# Designing a minibinder against an Actinomycetes N-acetyltransferase

The binder covers a surface of this N-acetyltransferase that runs from a helical patch, across several strands, to a proline-containing loop. It is a 66-residue minibinder that meets the target through two helices and the loop between them. A prediction model supplies every structure and outcome here, and none is measured.

Target sequence: MADVRTAGPADVTAIVRFGEAHIRPHYTPLIGAAAADAQVRDWWNEAHLAAAVAAGRVVVAEDDGGLVGVGQRGHDGTDPVVYKLYVHPERRGRGLGPRLLDALIGQLPAGATRLCIEHFAANERAGAFYEREGFTVDRIEPSPTGDPRLAVVWRARPLTSS

Starting binder: LKNSDLTEEERLDLIAYRSDIEMLMGRYAENIMHFEGESKDPQPIYYKRRYNELAKLYIEVSEILA

Computed backbone of the complex, before any changes:
């Protein structure tokens, strides 16, 4: 029973707290504590999130207990990218992921022909989700250490013109 | 396009775009540093190219926002 909506400036603090509470524990077993800390520091800091929210690029899922999901879009060159798509651990498997993704897609300009995402190879749940949502592998960026789990998988999905 | 010609919406879009560019540049810079200890790997060439492409965009966006 969560509502999915575009985030406003008043949501920034809650989104930062969502990242602090859920992102580090999510990534620590997958990529290690130092890399997990870097994800929070670089991608979930207030300045970065405030800029994305101010540009209308962030969606949230919210229920009576607060934020239960966060989605964020941006760009890599001319390609639109979903950089964040996260659901509270206790609210997964209830269709919030697809609803957040649909909300981000609905924000894209009418001329967009494809949508990209990226995830660590170790994040198998994200990989499986994006495969089900029609994203196929576009490229793989190998890790600096050669550890295949820390490679970054970029996926793309064609979009229907409106 | 100059800062004096930007709408508020356009300015906010450029700030968010530059923030994404900055985060990707940081990732590629870290990867370059790690791979340069592995001398014969072609991966540093890829990451250096990506970093340089993004750095040009970063400068261009920063000049518009100045």
């Amino acid at each position: 029973m969560a509502d999915v909506r575009t985030a406003g400036p008043a949501d920034v603090t809650a989104i930062v707290r969502f990242g602090e509470a859920h992102i580090r524990p999510h990534y620590t077993p997958l990529i290690g504590a130092a890399a997990a800390d870097a994800q929070v520091r670089d991608w979930w800091n207030e300045a970065h999130l405030a800029a994305a929210v101010a540009a209308g690029r962030v969606v949230v899922a919210e229920d009576d207990g607060g934020l239960v999901g966060v989605g964020q879009r941006g760009h890599d060159g001319t390609d639109p990218v979903v950089y964040k798509l996260y659901v509270h651990p206790e609210r997964r498997g209830r269709g919030l992921g697809p609803r957040l993704l649909d909300a981000l897609i609905g924000q894209l300009p009418a001329g967009a022909t494809r949508l990209c995402i990226e995830h660590f190879a170790a994040n198998e749940r994200a990989g499986a989700f994006y495969e089900r949502e029609g994203f196929t592998v576009d490229r793989i960026e190998p890790s600096p250490t050669g550890d295949p789990r820390l490679a970054v998988v970029w996926r793309a999905r064609p979009l229907t013109s409106s | 396009l100059k800062n004096s010609d930007l709408t508020e919406e356009e300015r906010l879009d450029l700030i968010a775009y530059r923030s994404d560019i900055e985060m990707l540049m940081g990732r590629y810079a870290e990867n370059i540093m790690h791979f340069e200890g592995e001398s014969k790997d072609p991966q540093p060439i890829y990451y250096k190219r990506r970093y340089n492409e993004l750095a040009k965009l970063y400068i261009e966006v920063s000049e518009i926002l100045a």

Each trial mutates the template, the best binder so far, and is compared with it. Residues belong to the binder unless marked as the target's.

## Trial 1: M23->F

Problem: M23, in helix 1, rests against target D42, W43 and H48. Is the M23->F variant a weaker or stronger partner?

Solution: Much weaker, the prediction suggests. The model finds no reliable placement for the binder. A rigid ring probably fits poorly where flexible methionine can adapt.

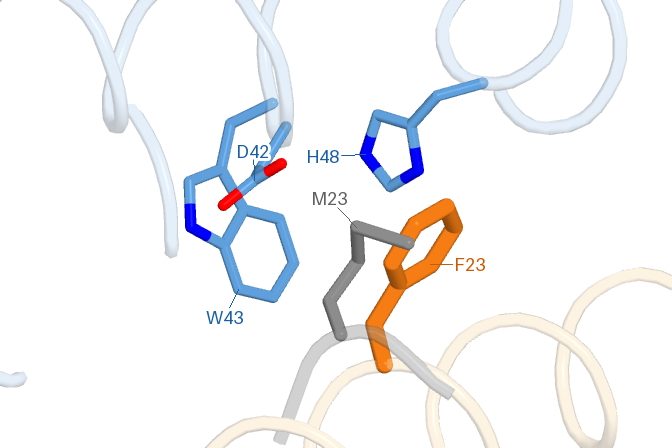
M23->F beside target D42, W43 and H48, with the old side chain gray, the new one orange and target residues blue. Dashes in these pictures mark polar contacts in a single prediction; a bond that most other predictions lack is treated as absent in the text.

## Trial 2: R27->N and F35->L

Problem: R27, in helix 1, forms salt bridges with target E118 and E141, while loop residue F35 lies against target S143 and P144. Is R27->N with F35->L affinity-enhancing, affinity-reducing or affinity-neutral?

Solution: Affinity-reducing, as modelled. N27 only grazes target D42 and W43, L35 keeps target P144, and D20 loses its hydrogen bond to the target H75 backbone. The missing salt bridges are a plausible cause, though neither mutation is tested alone.

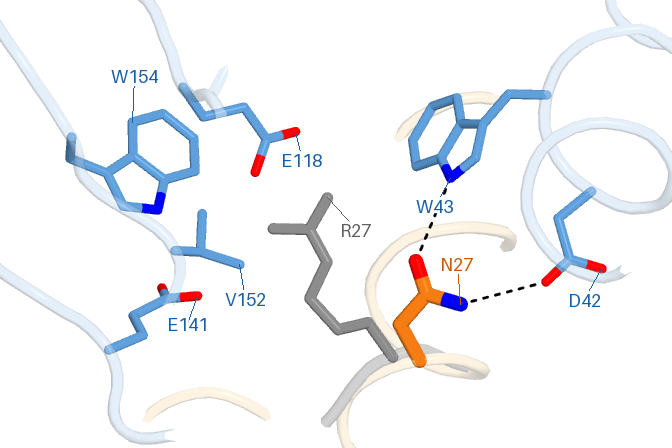
R27->N with target D42, W43, E118, E141, V152 and W154.

## Trial 3: I15->L and R27->K

Problem: In helix 1, I15 brushes target A51, and R27 pairs with target E118 and E141. Gain, loss or no change from I15->L with R27->K?

Solution: A large predicted loss, with no dependable bound arrangement. Lysine keeps the charge but may lack arginine's reach and broad hydrogen-bonding tip. I15->L could also be responsible.

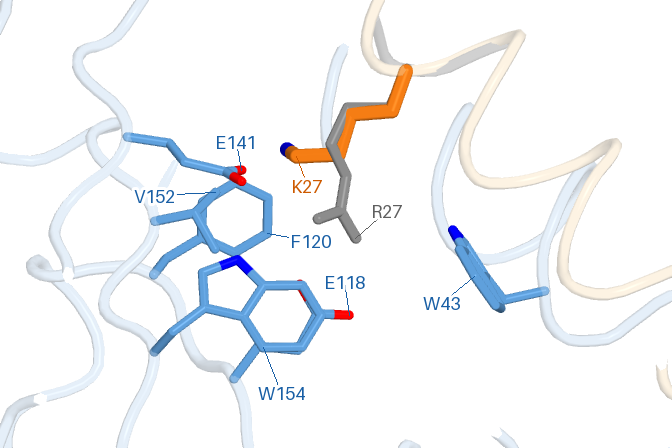
R27->K laid onto the template's pose, with target W43, E118, F120, E141, V152 and W154.

## Trial 4: Q43->V and L54->Q

Problem: In helix 2, Q43 leans on target P142, and L54 has no lasting target contact. With Q43->V and L54->Q, is binding tightened or loosened?

Solution: Greatly tightened, by the look of the prediction, and this variant becomes the template. V43 stays on target P142, and Q54 hydrogen-bonds to target D76. Y17 gains a hydrogen bond to the target G77 backbone, Y47 settles against target P142, and R50 pairs with target E141, although Y28 loses its hold there. Valine may suit the nonpolar proline and glutamine the acidic aspartate, but their contributions cannot be separated.

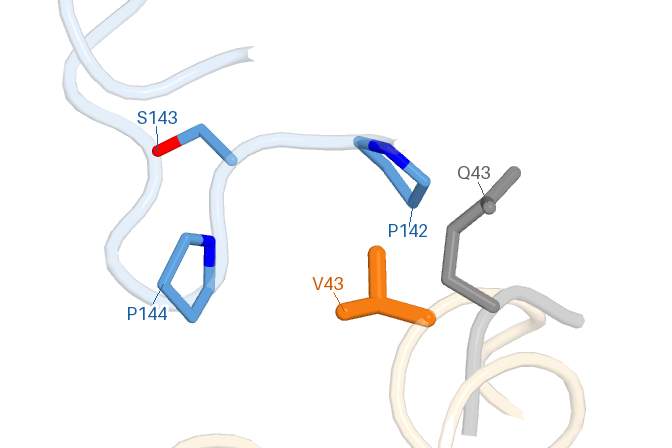
Q43->V with target P142, S143 and P144.

## Trial 5: L12->V and Y28->H

Problem: In helix 1, L12 sits against target A54, and Y28 now just skims target E141. What's the likely effect of L12->V with Y28->H?

Solution: Likely a large loss in binding. V12 touches target A54 and A55, while H28 makes no steady contact. These small shifts do not explain the size of the loss or show which mutation causes it.

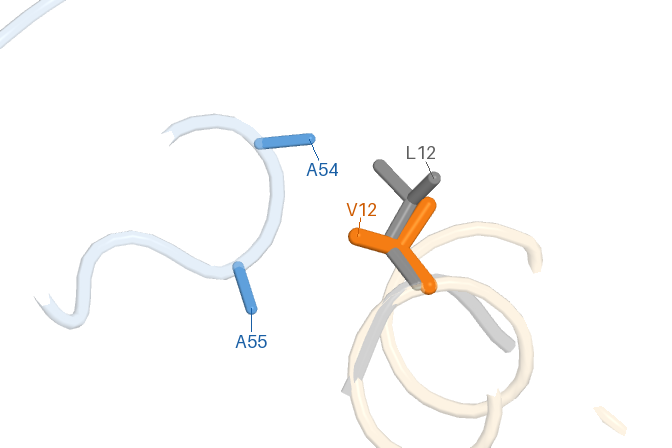
L12->V with target A54 and A55.

## Trial 6: N31->D

Problem: N31, in helix 1, lies against target P144. Is the N31->D variant a weaker or stronger partner?

Solution: Far weaker, it appears from the model, which cannot dock it convincingly. The shape hardly changes, so the likely cost is a negative charge beside a nonpolar proline, on a surface already rich in acids.

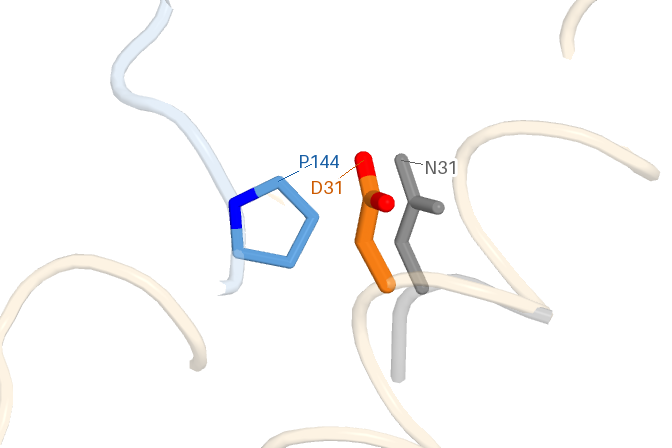
N31->D with target P144.

## Trial 7: Y46->F

Problem: Y46, in helix 2, hydrogen-bonds to target E141 and presses against target E141 and P142. Categorise Y46->F: affinity-enhancing, affinity-reducing or affinity-neutral.

Solution: Predicted to be affinity-reducing. F46 keeps the packing without the hydrogen bond, and V43 leaves target P142. Y28 regains its bond to target E141, yet this apparently does not make up for the missing hydroxyl.

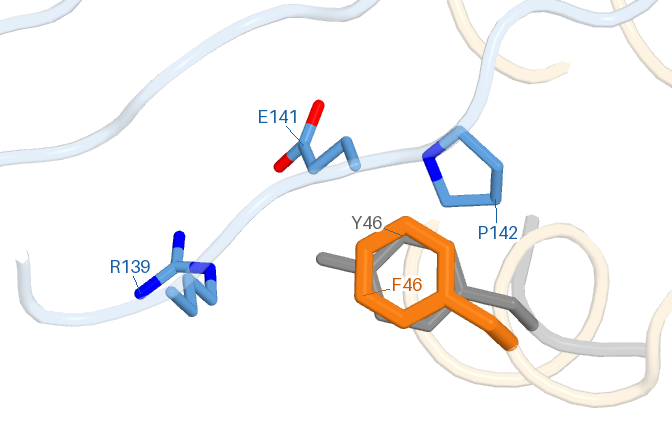
Y46->F with target R139, E141 and P142.

## Trial 8: D13->V

Problem: D13, in helix 1, holds target R57 through a salt bridge and a backbone hydrogen bond. Gain, loss or no change from D13->V?

Solution: A large computed loss. V13 hardly reaches target R57, D20 shifts its packing from target Y83 to G74, and Y47 slips off target P142. Removing the arginine's charge partner probably unsettles the wider interface.

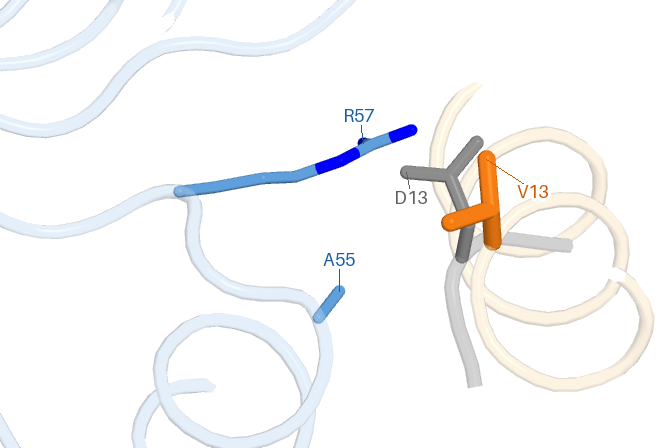
D13->V with target A55 and R57.

## Trial 9: S19->T

Problem: S19, in helix 1, hydrogen-bonds to target H48. With S19->T, is binding tightened or loosened?

Solution: Loosened, according to the model. T19 merely grazes target H48. Among other rearrangements, M23 trades target H48 for Y83, and H34 leaves target P144. Threonine's extra methyl may keep its hydroxyl from facing the histidine.

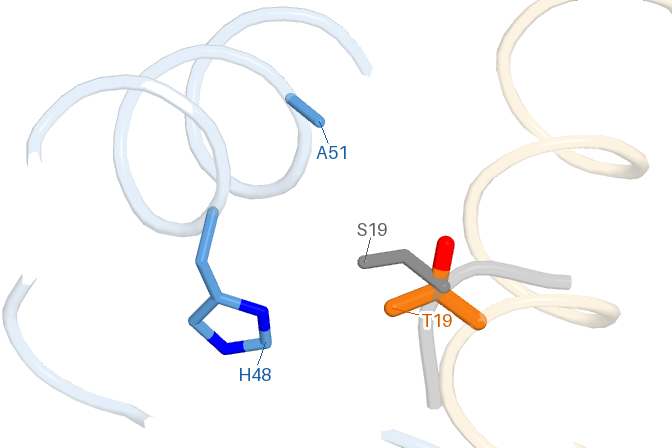
S19->T with target H48 and A51.

## Trial 10: V43->L and R50->Q

Problem: In helix 2, V43 touches target P142, while R50 forms salt bridges with target D76 and E141, close to the like-charged target R139. What's the likely effect of V43->L with R50->Q?

Solution: Likely a large loss in binding, and no credible complex emerges. Neutral glutamine cannot replace the salt bridges, though the bulkier leucine may contribute too.

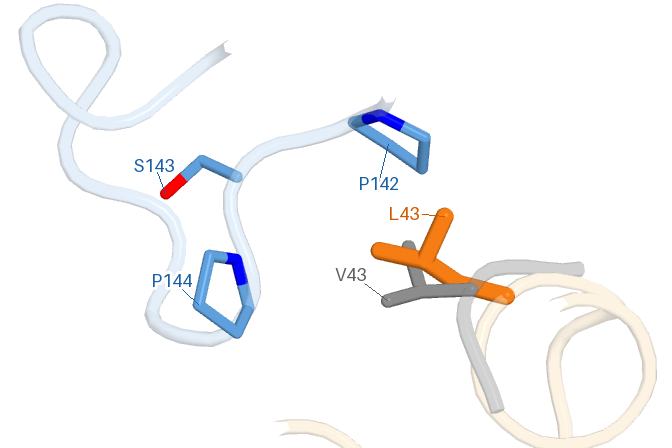
V43->L laid onto the template's pose, with target P142, S143 and P144.

## Trial 11: N31->D and E38->D

Problem: N31 contacts target P144, and loop residue E38 has no stable target contact. Do N31->D and E38->D together make a weaker or stronger partner?

Solution: A much weaker one, as predicted. D31 still meets target P144 and D38 stays clear, but H34 loses target P144 and T145, and Y47 loses target P142. Since N31->D is also harmful alone, its charge is the likelier cause.

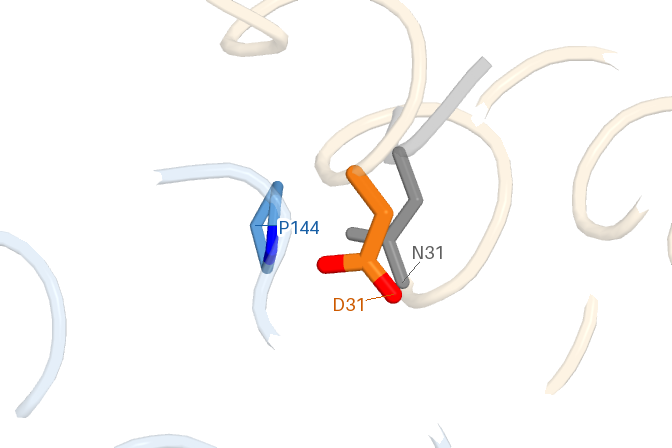
N31->D with target P144.

## Trial 12: I15->M

Problem: I15, in helix 1, makes only glancing contact with target A51. Is I15->M affinity-enhancing, affinity-reducing or affinity-neutral?

Solution: Affinity-reducing in the prediction. M15 has no persistent target contact. So faint a lost contact explains little, and isoleucine may instead help support the binder's own fold.

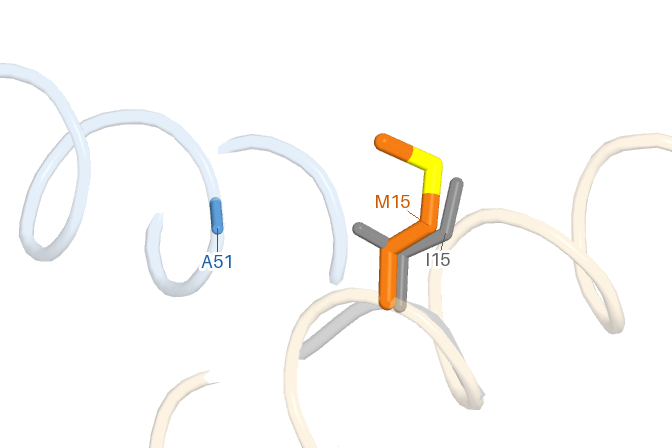
I15->M with target A51.

## Trial 13: M23->E

Problem: M23 nestles among target D42, W43 and H48. Gain, loss or no change from M23->E?

Solution: A large modelled loss, without a trustworthy pose. Glutamate would put a charge against the tryptophan and near the aspartate. Taken with M23->F, this suggests a site that needs both flexibility and nonpolar character.

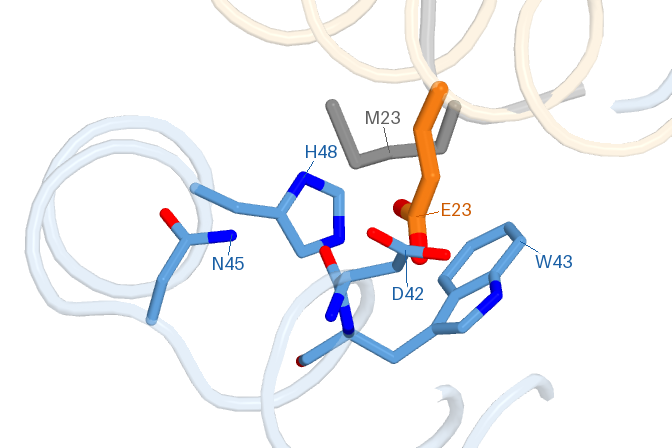
M23->E laid onto the template's pose, with target D42, W43, N45 and H48.

## Trial 14: P44->L

Problem: P44, in helix 2, makes no steady contact with the target. With P44->L, is binding tightened or loosened?

Solution: Tightened, going by the prediction, and the mutation joins the template. L44 stays clear of the target too. However, E36 gains a backbone-to-backbone hydrogen bond with target P144, and Y28 again bonds to and lies against target E141. Y46 and Y47 give up packing against target P142, and H34 leaves target T145. The benefit is presumably indirect: replacing proline may let the helix and adjoining loop settle differently.

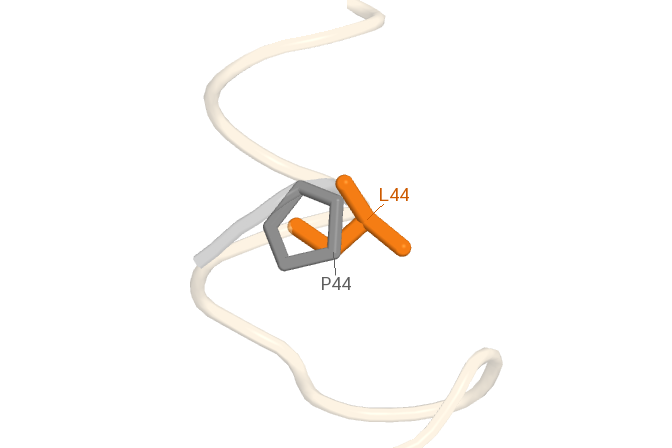
P44->L, with no target residue close enough to be drawn.

## Trial 15: D13->W and R50->Y

Problem: D13 pairs with target R57, and R50 pairs with target D76 near target R139. What's the likely effect of D13->W with R50->Y?

Solution: Likely a large loss in binding. The binder shifts, and neither new ring finds a steady contact. L12, Y17 and D20 lose their packing against target A54, G77 and Y83, respectively. Each mutation removes a salt bridge and adds bulk, so either could be responsible.

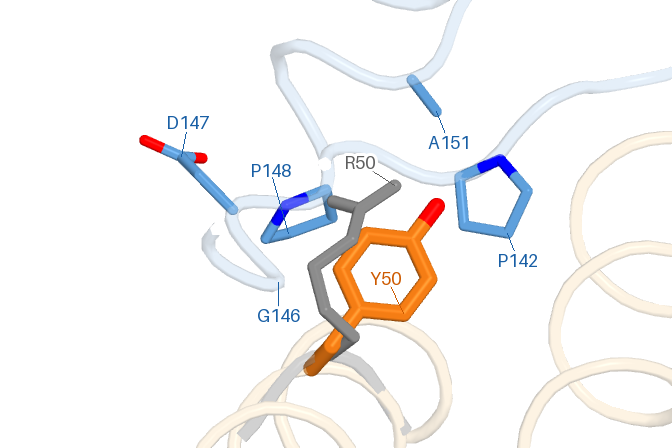
R50->Y with the old binder laid onto the new pose, beside target P142, G146, D147, P148 and A151.

## Trial 16: A16->K

Problem: A16, in helix 1, sits against target R57. Is the A16->K variant a weaker or stronger partner?

Solution: Far weaker, it appears, as the model reaches no convincing complex. Lysine probably crowds a space sized for alanine and brings positive charge next to the arginine.

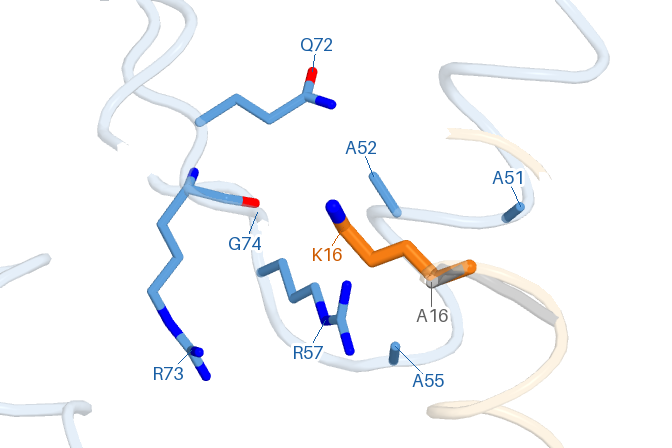
A16->K laid onto the template's pose, with target A51, A52, A55, R57, Q72, R73 and G74.

## Trial 17: D20->G and R50->T

Problem: D20, in helix 1, pairs with target R57, hydrogen-bonds to the target H75 backbone and touches target Y83. R50 pairs with target D76. Is D20->G with R50->T affinity-enhancing, affinity-reducing or affinity-neutral?

Solution: Strongly affinity-reducing, as computed, with the binder's position left uncertain. Both mutations remove charge partners, and glycine may also destabilise the helix. Their shares of the loss are unknown.

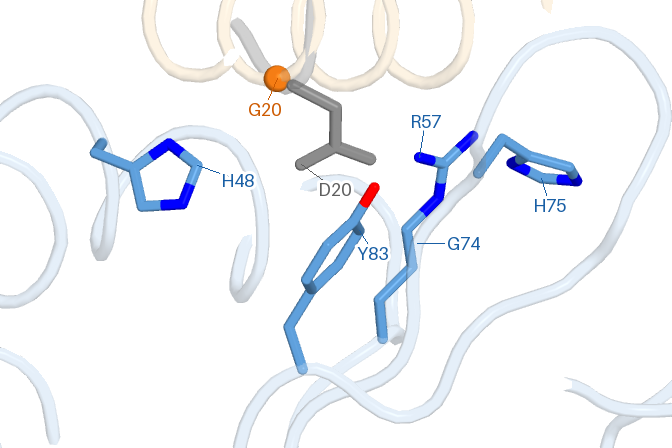
D20->G laid onto the template's pose, with target H48, R57, G74, H75 and Y83.

## Trial 18: E36->Q

Problem: Loop residue E36 bonds backbone to backbone with target P144 and rests against target T145. Gain, loss or no change from E36->Q?

Solution: No real change is predicted, and the template keeps E36. Q36 makes the same contacts, which probably depend on backbone and shape more than charge.

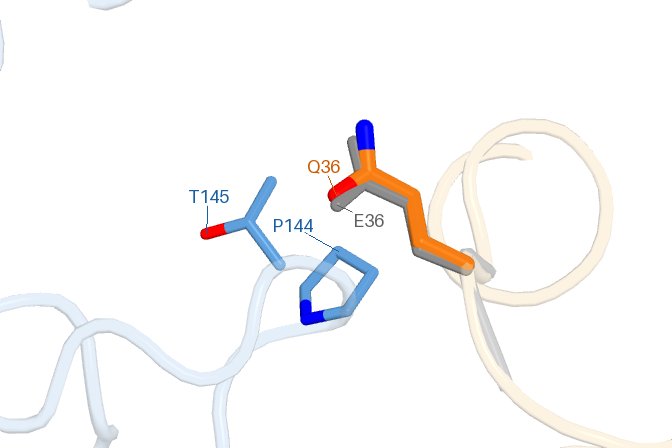
E36->Q with target P144 and T145.

## Trial 19: R50->W

Problem: R50 forms a salt bridge with target D76, close to target R139. With R50->W, is binding tightened or loosened?

Solution: Greatly loosened, by the look of the model, which yields no reliable pose. Tryptophan is bulky and cannot form the salt bridge. Every variant lacking R50 fares poorly, suggesting that its pairing with the aspartate outweighs any repulsion from target R139.

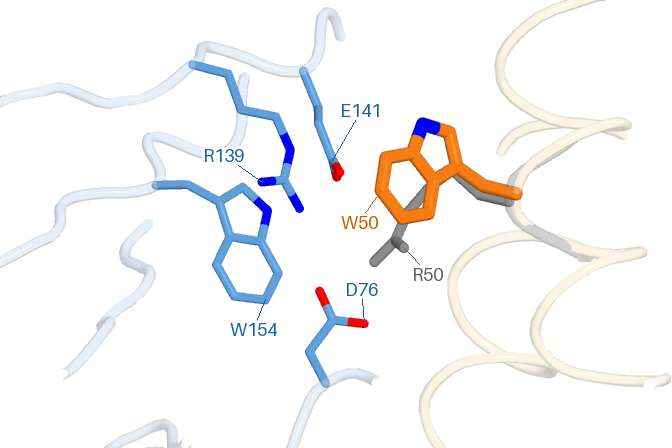
R50->W laid onto the template's pose, with target D76, R139, E141 and W154.

## The final design

The best design carries Q43->V, P44->L and L54->Q. It is predicted to bind far better than the starting binder, and its interface is modelled with confidence.

Final binder: LKNSDLTEEERLDLIAYRSDIEMLMGRYAENIMHFEGESKDPVLIYYKRRYNEQAKLYIEVSEILA

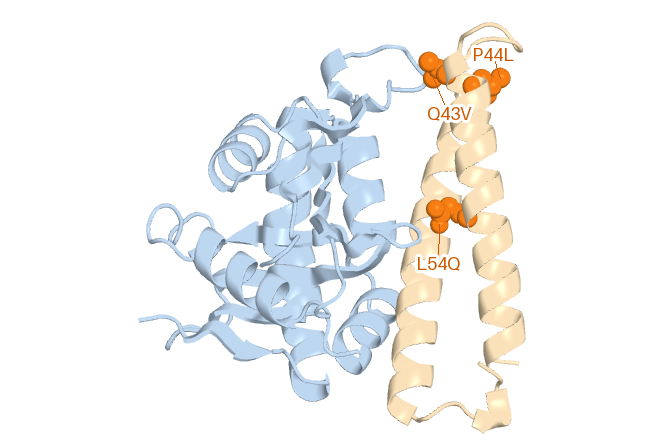
The whole final complex, with the target pale blue, the binder pale orange and side chains that differ from the start as orange spheres.

## What this target wants from a binder

Along helix 1, the predictions favor an acidic D13 facing target R57, a small A16 beside it, serine at 19 for target H48, and a flexible, nonpolar M23 against target W43. They favor a neutral N31 at target P144 and isoleucine over methionine at 15. D20, paired with target R57, and R27, paired with target E118 and E141, also look worth keeping, although they change only alongside other mutations.

Along helix 2, they favor R50 for target D76 and the Y46 hydroxyl for target E141. They also favor the combination of a compact V43 at target P142 with a polar Q54 at target D76, and leucine over proline at 44. Loop position 36 accepts glutamate or glutamine.

The predictions disfavor removing salt bridges, putting a long basic residue at 16 or a ring at 23, and adding negative charge at 23 or 31. Even conservative swaps at 19 and 46 reduce predicted binding when they cost a hydrogen bond.